Researcher: The target is a winged helix-turn-helix transcriptional regulator from Actinomycetota, possibly just one domain of it: MDATWTALADPHRRAMLDVLRERACAVGELVDELGFTQPTTSKHLRVLREAGLVKVRVHAQRRIYSIDLEQMAELDAWLAPFRQLWNERLDALGRHLDRSEPRSGEDERTQERPRDENRGRGR

The starting design is an 88-residue minibinder: SGHLREITLEELKKSIDETYFDVVDYIFDLVDKGYSEKEIEQKIFDFYIEYNGLKFSEEIKNFLRKYVKKFVKEQMKIAKALKKLANQ

Predicted starting complex, target first:
Amino acid sequence: MDATWTALADPHRRAMLDVLRERACAVGELVDELGFTQPTTSKHLRVLREAGLVKVRVHAQRRIYSIDLEQMAELDAWLAPFRQLWNERLDALGRHLDRSEPRSGEDERTQERPRDENRGRGR
Amino acid sequence: SGHLREITLEELKKSIDETYFDVVDYIFDLVDKGYSEKEIEQKIFDFYIEYNGLKFSEEIKNFLRKYVKKFVKEQMKIAKALKKLANQ
Repeated sequence: MDATWTALADPHRRAMLDVLRERACAVGELVDELGFTQPTTSKHLRVLREAGLVKVRVHAQRRIYSIDLEQMAELDAWLAPFRQLWNERLDALGRHLDRSEPRSGEDERTQERPRDENRGRGR
Repeated sequence: SGHLREITLEELKKSIDETYFDVVDYIFDLVDKGYSEKEIEQKIFDFYIEYNGLKFSEEIKNFLRKYVKKFVKEQMKIAKALKKLANQ
């Protein structure tokens, strides 16, 4: 877990993970997408791989990097209690607002702003 | 740069080992882009300089030049052979 947090502390490595979240990439594709140099990209990928956040497969003589979902699941499990705490506070706030909200005689929905009448026939 | 420590030969060899497949991919990309053997040698040499981020003595640079020249030549032969097989 400590290596995971160290790997995530760098904004360049986070940008690389953002790309890999959407698709698996060769090093050259990450270079083209992010504009880092080849050796800088390889160095960051090594740090991410050693932290267990990415994995590599050789396909047709190319190294293809992708997100390692096993380590992402461990990170997600660590975050889950914090999400639960946040959700409990939102639920408590919602109950408070429902019980405490005064009815002033006007409802924002009944005073809905008029929709724009100038939408063209072409739209 | 005047504050960088010098790389050891062991550290250079470790970086070569850990980047092996990334460098093969890079060479194949450069071949596909039409770079000459000499241009590829320079780019791979520069790759190792930047990757390690340490000061290289002239002896270690000479080791690296010899290694890169041989390695690039070997990988370009493989890249050309693979292209021939793909076109058959």

How does it sit?

Modeller: Every structure and binding change here comes from computation, not from lab measurement. On the binder's first helix, Glu18, Asp22 and Asp29 form salt bridges with the target's Arg46, Arg63 and Arg62, respectively. Phe21, Asp25, Tyr26 and Phe28 add contacts. From the second helix, Phe47, Glu50 and Tyr51 cover the target's mostly helical stretch from Thr37 to Lys43. Leu82, on the third, rests against the target's Gln61.

Researcher: Take Phe21 to Glu with Ala86 to Lys. Phe21 lies against the target's Arg63, while Ala86, on the third helix, has no lasting contact. Does this design hold on as well as the start?

Modeller: Yes, and it is predicted to hold better, so it becomes the incumbent, the base for further replacements. Glu21 stays against Arg63 and adds a salt bridge, whereas Lys86 only grazes the target's Ala60. The new charge pair is the likelier cause, though the two changes are not separated.

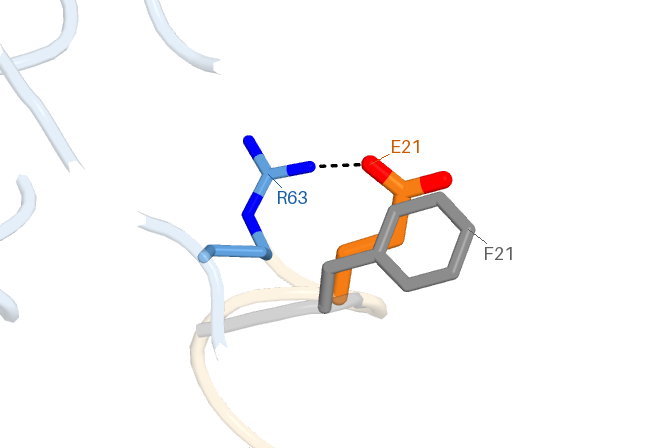
Phe21 to Glu beside the target's Arg63, with the old side chain gray, the new one orange and target residues blue. Each close-up shows one of several predicted models, with close polar atoms joined by dashes; some don't hold up in repeat predictions, and the text doesn't count them.

Researcher: The binder's Asp22 hydrogen-bonds to the target's Ser42 and Tyr65 and pairs with Arg63. How would you rate Asp22 to Glu?

Modeller: Neutral for predicted binding, so the incumbent stays. Glu22 trades those contacts for a salt bridge with the target's Arg46, which the binder's Glu18 loses. With other salt bridges forming nearby, gains and losses may cancel.

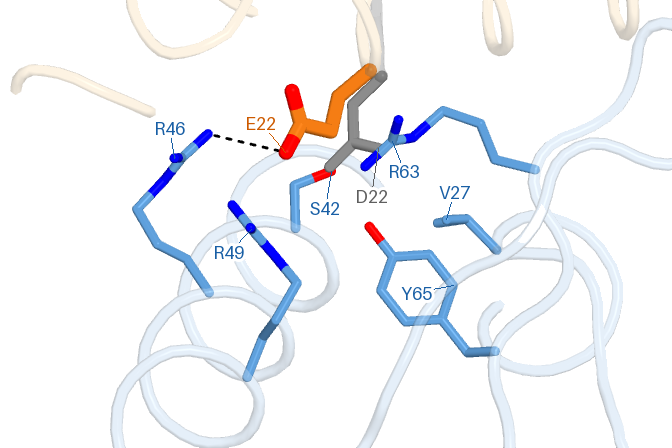
Asp22 to Glu, with the target's Ser42, Arg46, Arg63 and Tyr65.

Researcher: Glu18 pairs with the target's Arg46. Glu50 hydrogen-bonds to its Thr37 and Thr40 and lies against Pro39. Would Glu18 to Asp with Glu50 to Tyr be preferred over the incumbent?

Modeller: No, the incumbent is predicted to bind far better. Asp18 keeps the salt bridge, but Tyr50 merely brushes Pro39. Losing both threonine hydrogen bonds is the more plausible cause.

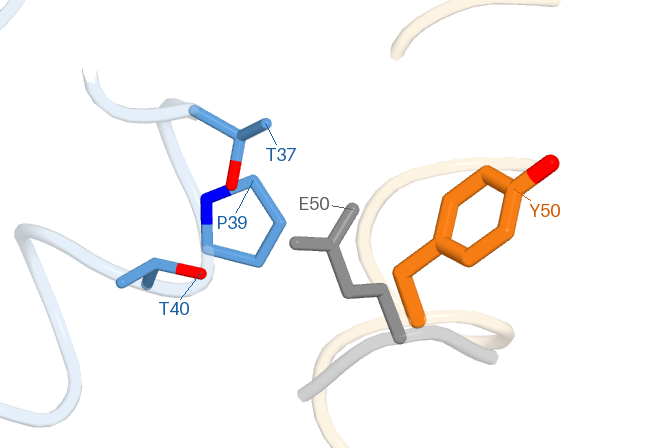
Glu50 to Tyr, with the target's Thr37, Pro39 and Thr40.

Researcher: Tyr51 rests on the target's Pro39 and Lys43, with a backbone hydrogen bond to the latter. Would Tyr51 to Trp leave binding unaffected?

Modeller: No, predicted binding rises, and this becomes the incumbent. Trp51 keeps those contacts and also reaches Ser42 and Arg46, so its larger ring probably covers more of the target helix. The binder's Asp22 takes over the Arg46 salt bridge from Glu18, while its Asp25 and Lys33 pair with the target's Arg62 and Asp32, respectively.

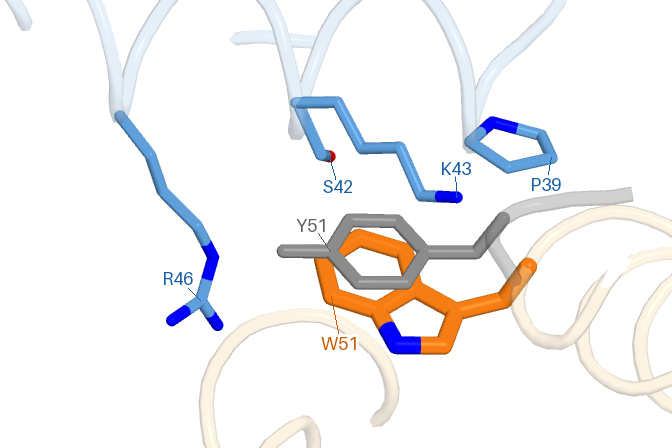
Tyr51 to Trp, with the target's Pro39, Ser42, Lys43 and Arg46.

Researcher: Ile60, on the binder's third helix, has no lasting target contact. True or false: Ile60 to Ala costs some binding.

Modeller: False; predicted binding is retained, and the incumbent stays. The alanine is also clear of the target, which presumably explains the tolerance, although Trp51 loses its touch on the target's Ser42.

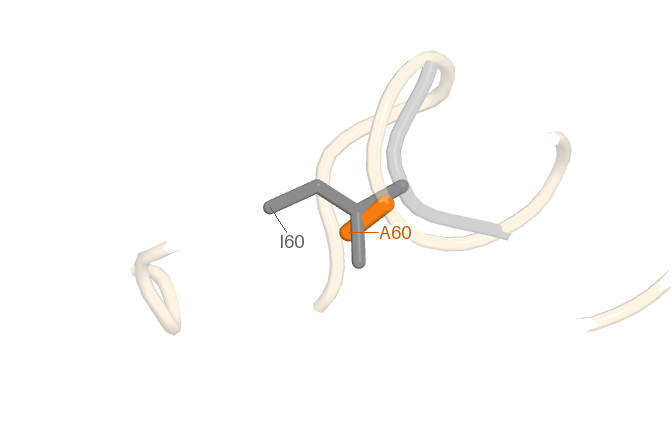
Ile60 to Ala, with no target residue near enough to draw.

Researcher: Glu21 pairs with the target's Arg63. Asp25 pairs with Arg62 and hydrogen-bonds to the Arg63 backbone. With Glu21 to Ile and Asp25 to Ser, does the binder hold on as well?

Modeller: No, it is predicted to hold far less well, and the complex has no reliable arrangement. Removing two negative charges that face neighbouring arginines is a likely reason, but their shares are unknown.

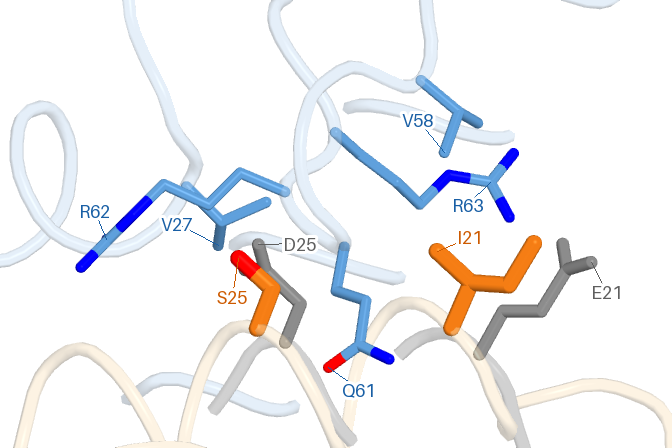
Glu21 to Ile and Asp25 to Ser, with the target's Gln61, Arg62 and Arg63.

Researcher: On the first helix, Lys14 makes no steady contact and Phe28 leans on the target's Gln61. How do Lys14 to Glu and Phe28 to Trp rate together?

Modeller: Most likely neutral in the prediction, so neither is kept. Glu14 stays clear of the target and Trp28 leans on the same Gln61. The bigger ring apparently finds nothing more to grip.

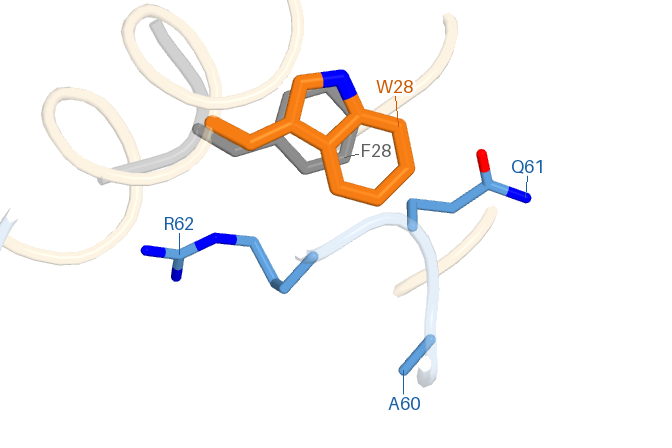
Phe28 to Trp, with the target's Ala60, Gln61 and Arg62.

Researcher: Lys33 pairs with the target's Asp32, and Glu50 bonds to its two threonines. Is Lys33 to Asn with Glu50 to Tyr preferable to the incumbent?

Modeller: No, its expected binding is far weaker, and its position on the target is uncertain. Both designs with Tyr50 fare badly, which casts suspicion on that replacement, though losing the Lys33 charge may contribute.

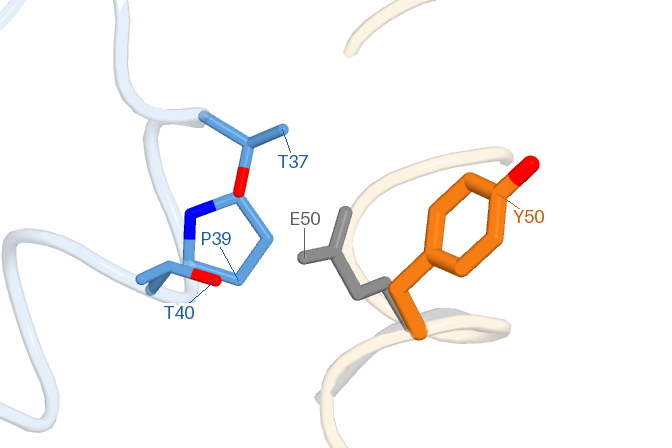
Glu50 to Tyr, overlaid on the earlier design's pose, with the target's Thr37, Pro39 and Thr40.

Researcher: Thr19 just skims the target's Arg46, while Asp25 engages Arg62 and Arg63. Is binding unaffected by Thr19 to Trp with Asp25 to Trp?

Modeller: No, predicted binding drops steeply, with no dependable placement. Tryptophan lacks the charge of Asp25 and cannot accept a backbone hydrogen bond as a carboxylate does. Either bulky ring might also crowd the interface.

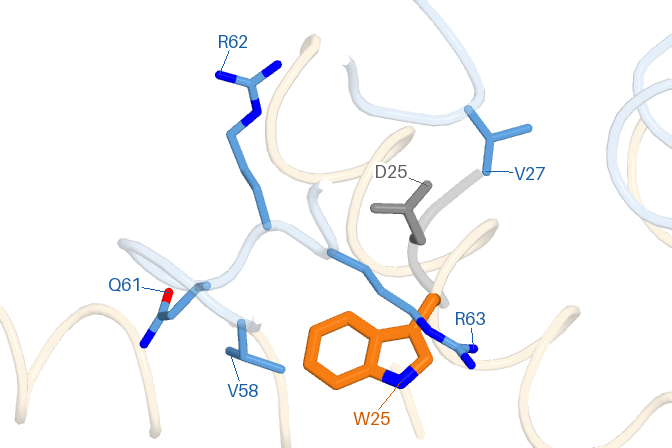
Asp25 to Trp, with the target's Val27, Gln61, Arg62 and Arg63.

Researcher: The binder's Asp29 forms a salt bridge with the target's Arg62. True or false: Asp29 to Glu costs some binding.

Modeller: True, the predicted loss is large, and no convincing pose emerges. The charge is unchanged, so the extra methylene may fit poorly here, but there are no trustworthy contacts to confirm that.

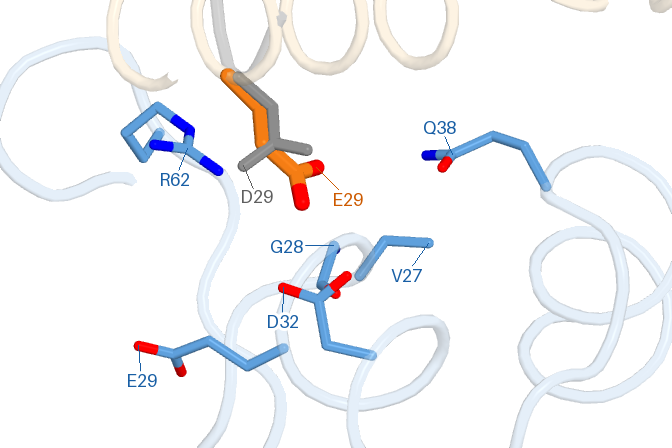
Asp29 to Glu, overlaid on the earlier design's pose, with the target's Val27, Gly28, Gln38 and Arg62.

Researcher: Glu21 and Asp25 pair with the target's Arg63 and Arg62. Does the hold survive Glu21 to Arg with Asp25 to Glu?

Modeller: No, the modelled hold is far weaker and the binder's placement is unresolved. Arg21 would put a positive charge beside Arg63, and Glu25 may be too long for the backbone hydrogen bond. Either could be responsible.

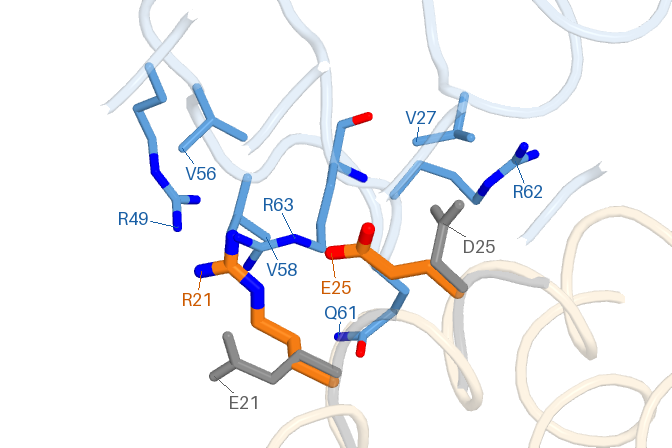
Glu21 to Arg and Asp25 to Glu, overlaid on the earlier design's pose, with the target's Arg62 and Arg63.

Researcher: How would you rate Glu21 to Lys with Glu50 to Gln? These glutamates engage the target's Arg63 and its threonine pair, respectively.

Modeller: Very harmful to predicted binding, with no settled pose. Lys21 probably repels Arg63. Glutamine has roughly the shape of glutamate but may bond less well to the threonines; this pairing cannot tell us.

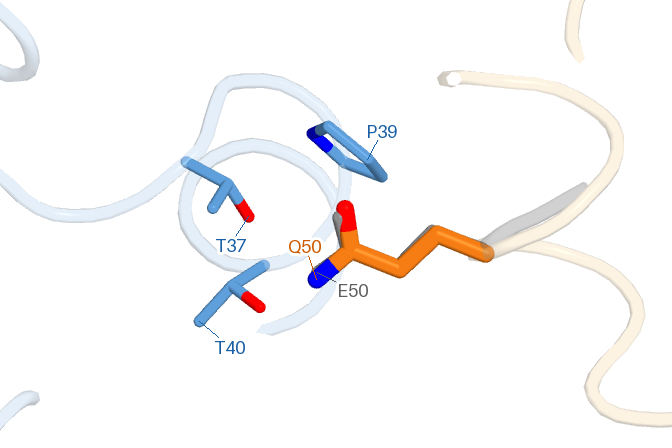
Glu50 to Gln, overlaid on the earlier design's pose, with the target's Thr37, Pro39 and Thr40.

Researcher: Would Glu21 to Met with Asp25 to Asn, at the two acids facing the target's Arg63 and Arg62, be preferred over the incumbent?

Modeller: No, the incumbent is far ahead in computed binding. Met21 lies against Arg63 without a salt bridge, Asn25 only grazes Gln61 and Arg63, and the binder's Asp29 loses Arg62. Similar size without the charge seems insufficient for this pair.

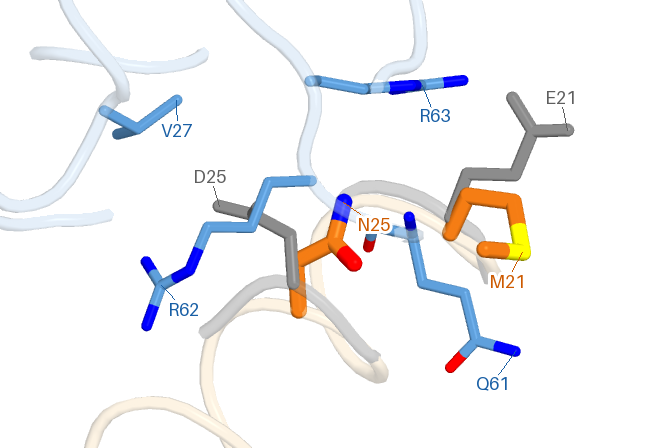
Glu21 to Met and Asp25 to Asn, with the target's Gln61, Arg62 and Arg63.

Researcher: Phe28 rests on the target's Gln61. Would Phe28 to Tyr leave binding unaffected?

Modeller: Yes, essentially, in the prediction, so the incumbent stands. Tyr28 touches Gln61 and Arg62 only lightly. The binder's Asp25 switches its salt bridge to Arg63 and loses its backbone hydrogen bond, and Asp29 lets go of Arg62. The contacts do not explain why this costs so little.

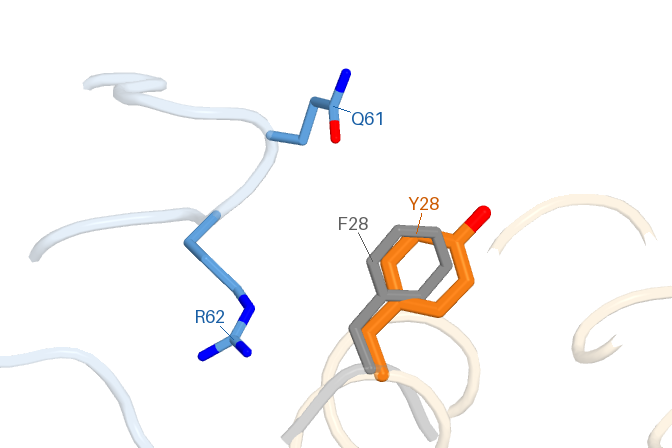
Phe28 to Tyr, with the target's Gln61 and Arg62.

Researcher: Asp22 pairs with the target's Arg46, and Asp25 with Arg62. True or false: Asp22 to Ser with Asp25 to His costs some binding.

Modeller: True, predicted binding falls sharply, and the binder has no well-defined seat. Again two acids disappear from an arginine-rich surface, which probably weakens the attraction, though neither can be singled out.

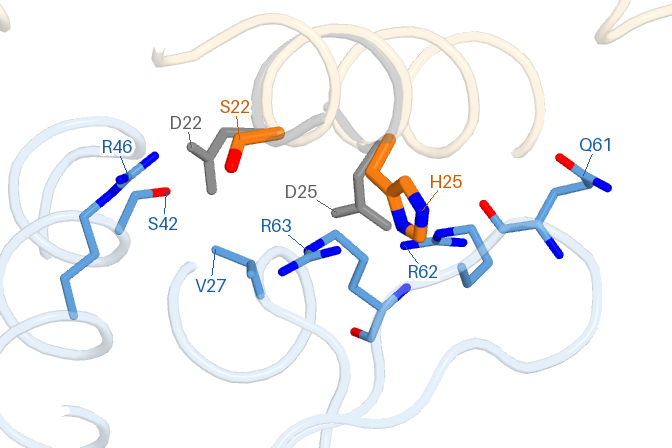
Asp22 to Ser and Asp25 to His, overlaid on the earlier design's pose, with the target's Arg46, Arg62 and Arg63.

Researcher: Glu50 bonds to the target's Thr37 and Thr40 and lies against Pro39. Does the binder hold on as well with Glu50 to Gly alone?

Modeller: No, it is expected to hold far less well. Gly50 makes only glancing contact with Pro39 and Lys43, so this position matters in its own right. Glycine may loosen the helix, but the poor results with tyrosine and glutamine also fit a need for the carboxylate.

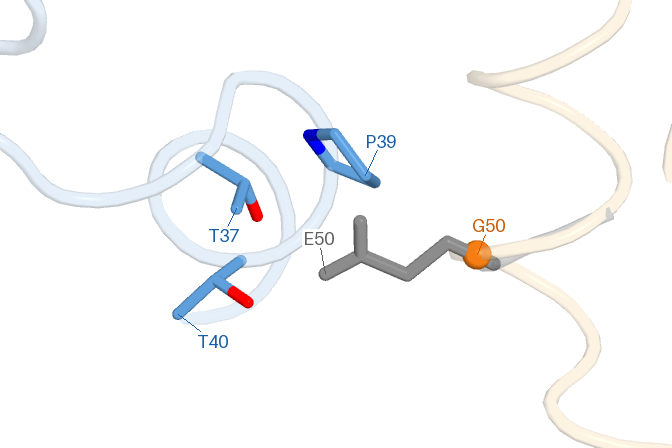
Glu50 to Gly, with the target's Thr37, Pro39 and Thr40.

Researcher: How would you rate Asp29 to Ala, at the binder position that pairs with the target's Arg62?

Modeller: Harmful to predicted binding. Ala29 makes no lasting contact, and the binder's own Asp32 also loses its salt bridge to Arg62. The setback is smaller than with glutamate, suggesting that a poorly fitting acid costs more here than a missing one.

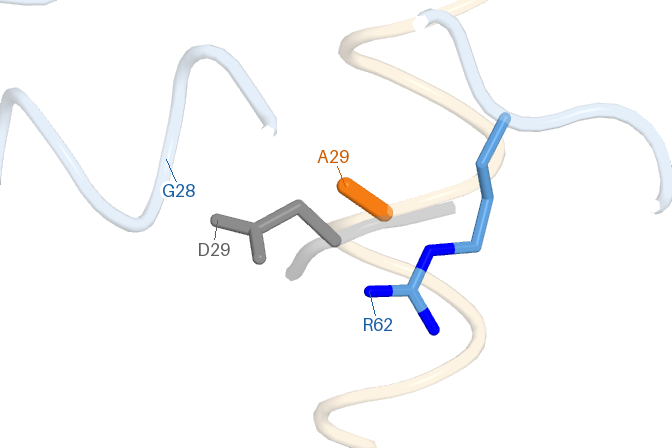
Asp29 to Ala, with the target's Gly28 and Arg62.

Researcher: Phe47 sits against the target's Gln38 and Pro39. Would Phe47 to Ala be preferred over the incumbent?

Modeller: No, the incumbent is predicted to bind far better. Ala47 keeps Pro39 but loses Gln38, and the binder's Asp25 trades its usual contacts for a salt bridge with Arg63. The ring probably fills space that helps seat both binder helices.

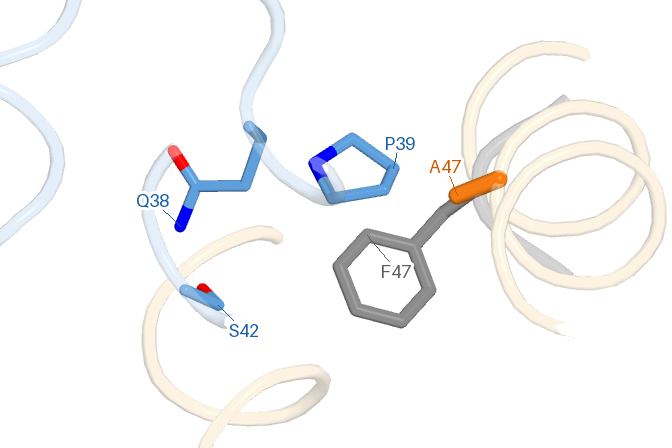
Phe47 to Ala, with the target's Gln38, Pro39 and Ser42.

Researcher: Which design is best overall?

Modeller: The one carrying Phe21 to Glu, Tyr51 to Trp and Ala86 to Lys. It is predicted to bind far better than the start, with a confidently modelled interface: SGHLREITLEELKKSIDETYEDVVDYIFDLVDKGYSEKEIEQKIFDFYIEWNGLKFSEEIKNFLRKYVKKFVKEQMKIAKALKKLKNQ

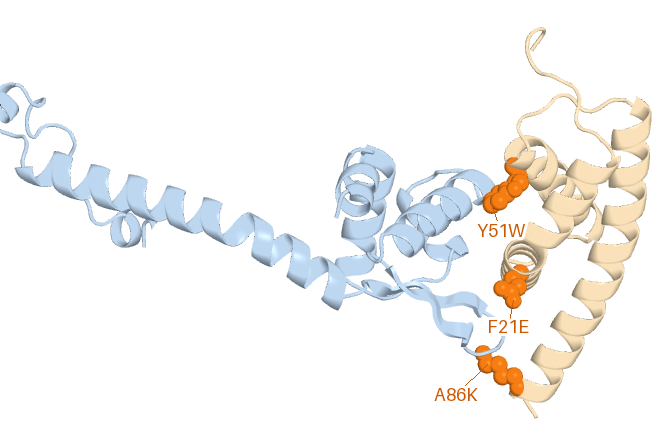
The final complex, with the target pale blue, the binder pale orange and side chains that differ from the start as orange spheres.

Researcher: What does this target want from a binder?

Modeller: The predictions favor acids along the first helix, facing the target's arginines: Glu21 at Arg63, Asp22 at Arg46, and Asp25 and Asp29 at Arg62. Length can matter, since glutamate is tolerated at binder position 22 but not at 29. The case for Glu21 and Asp25 rests on paired replacements.

On the second helix, they favor Glu50 for the target's Thr37 and Thr40, Phe47 against Gln38 and Pro39, and the broad ring of Trp51 across Pro39, Ser42, Lys43 and Arg46. Binder position 28 accepts any of the three aromatics tried, and positions 14 and 60 appear tolerant.

They argue against stripping or reversing the negative charges that face the arginines, lengthening Asp29, giving up Glu50, or shrinking Phe47 to alanine.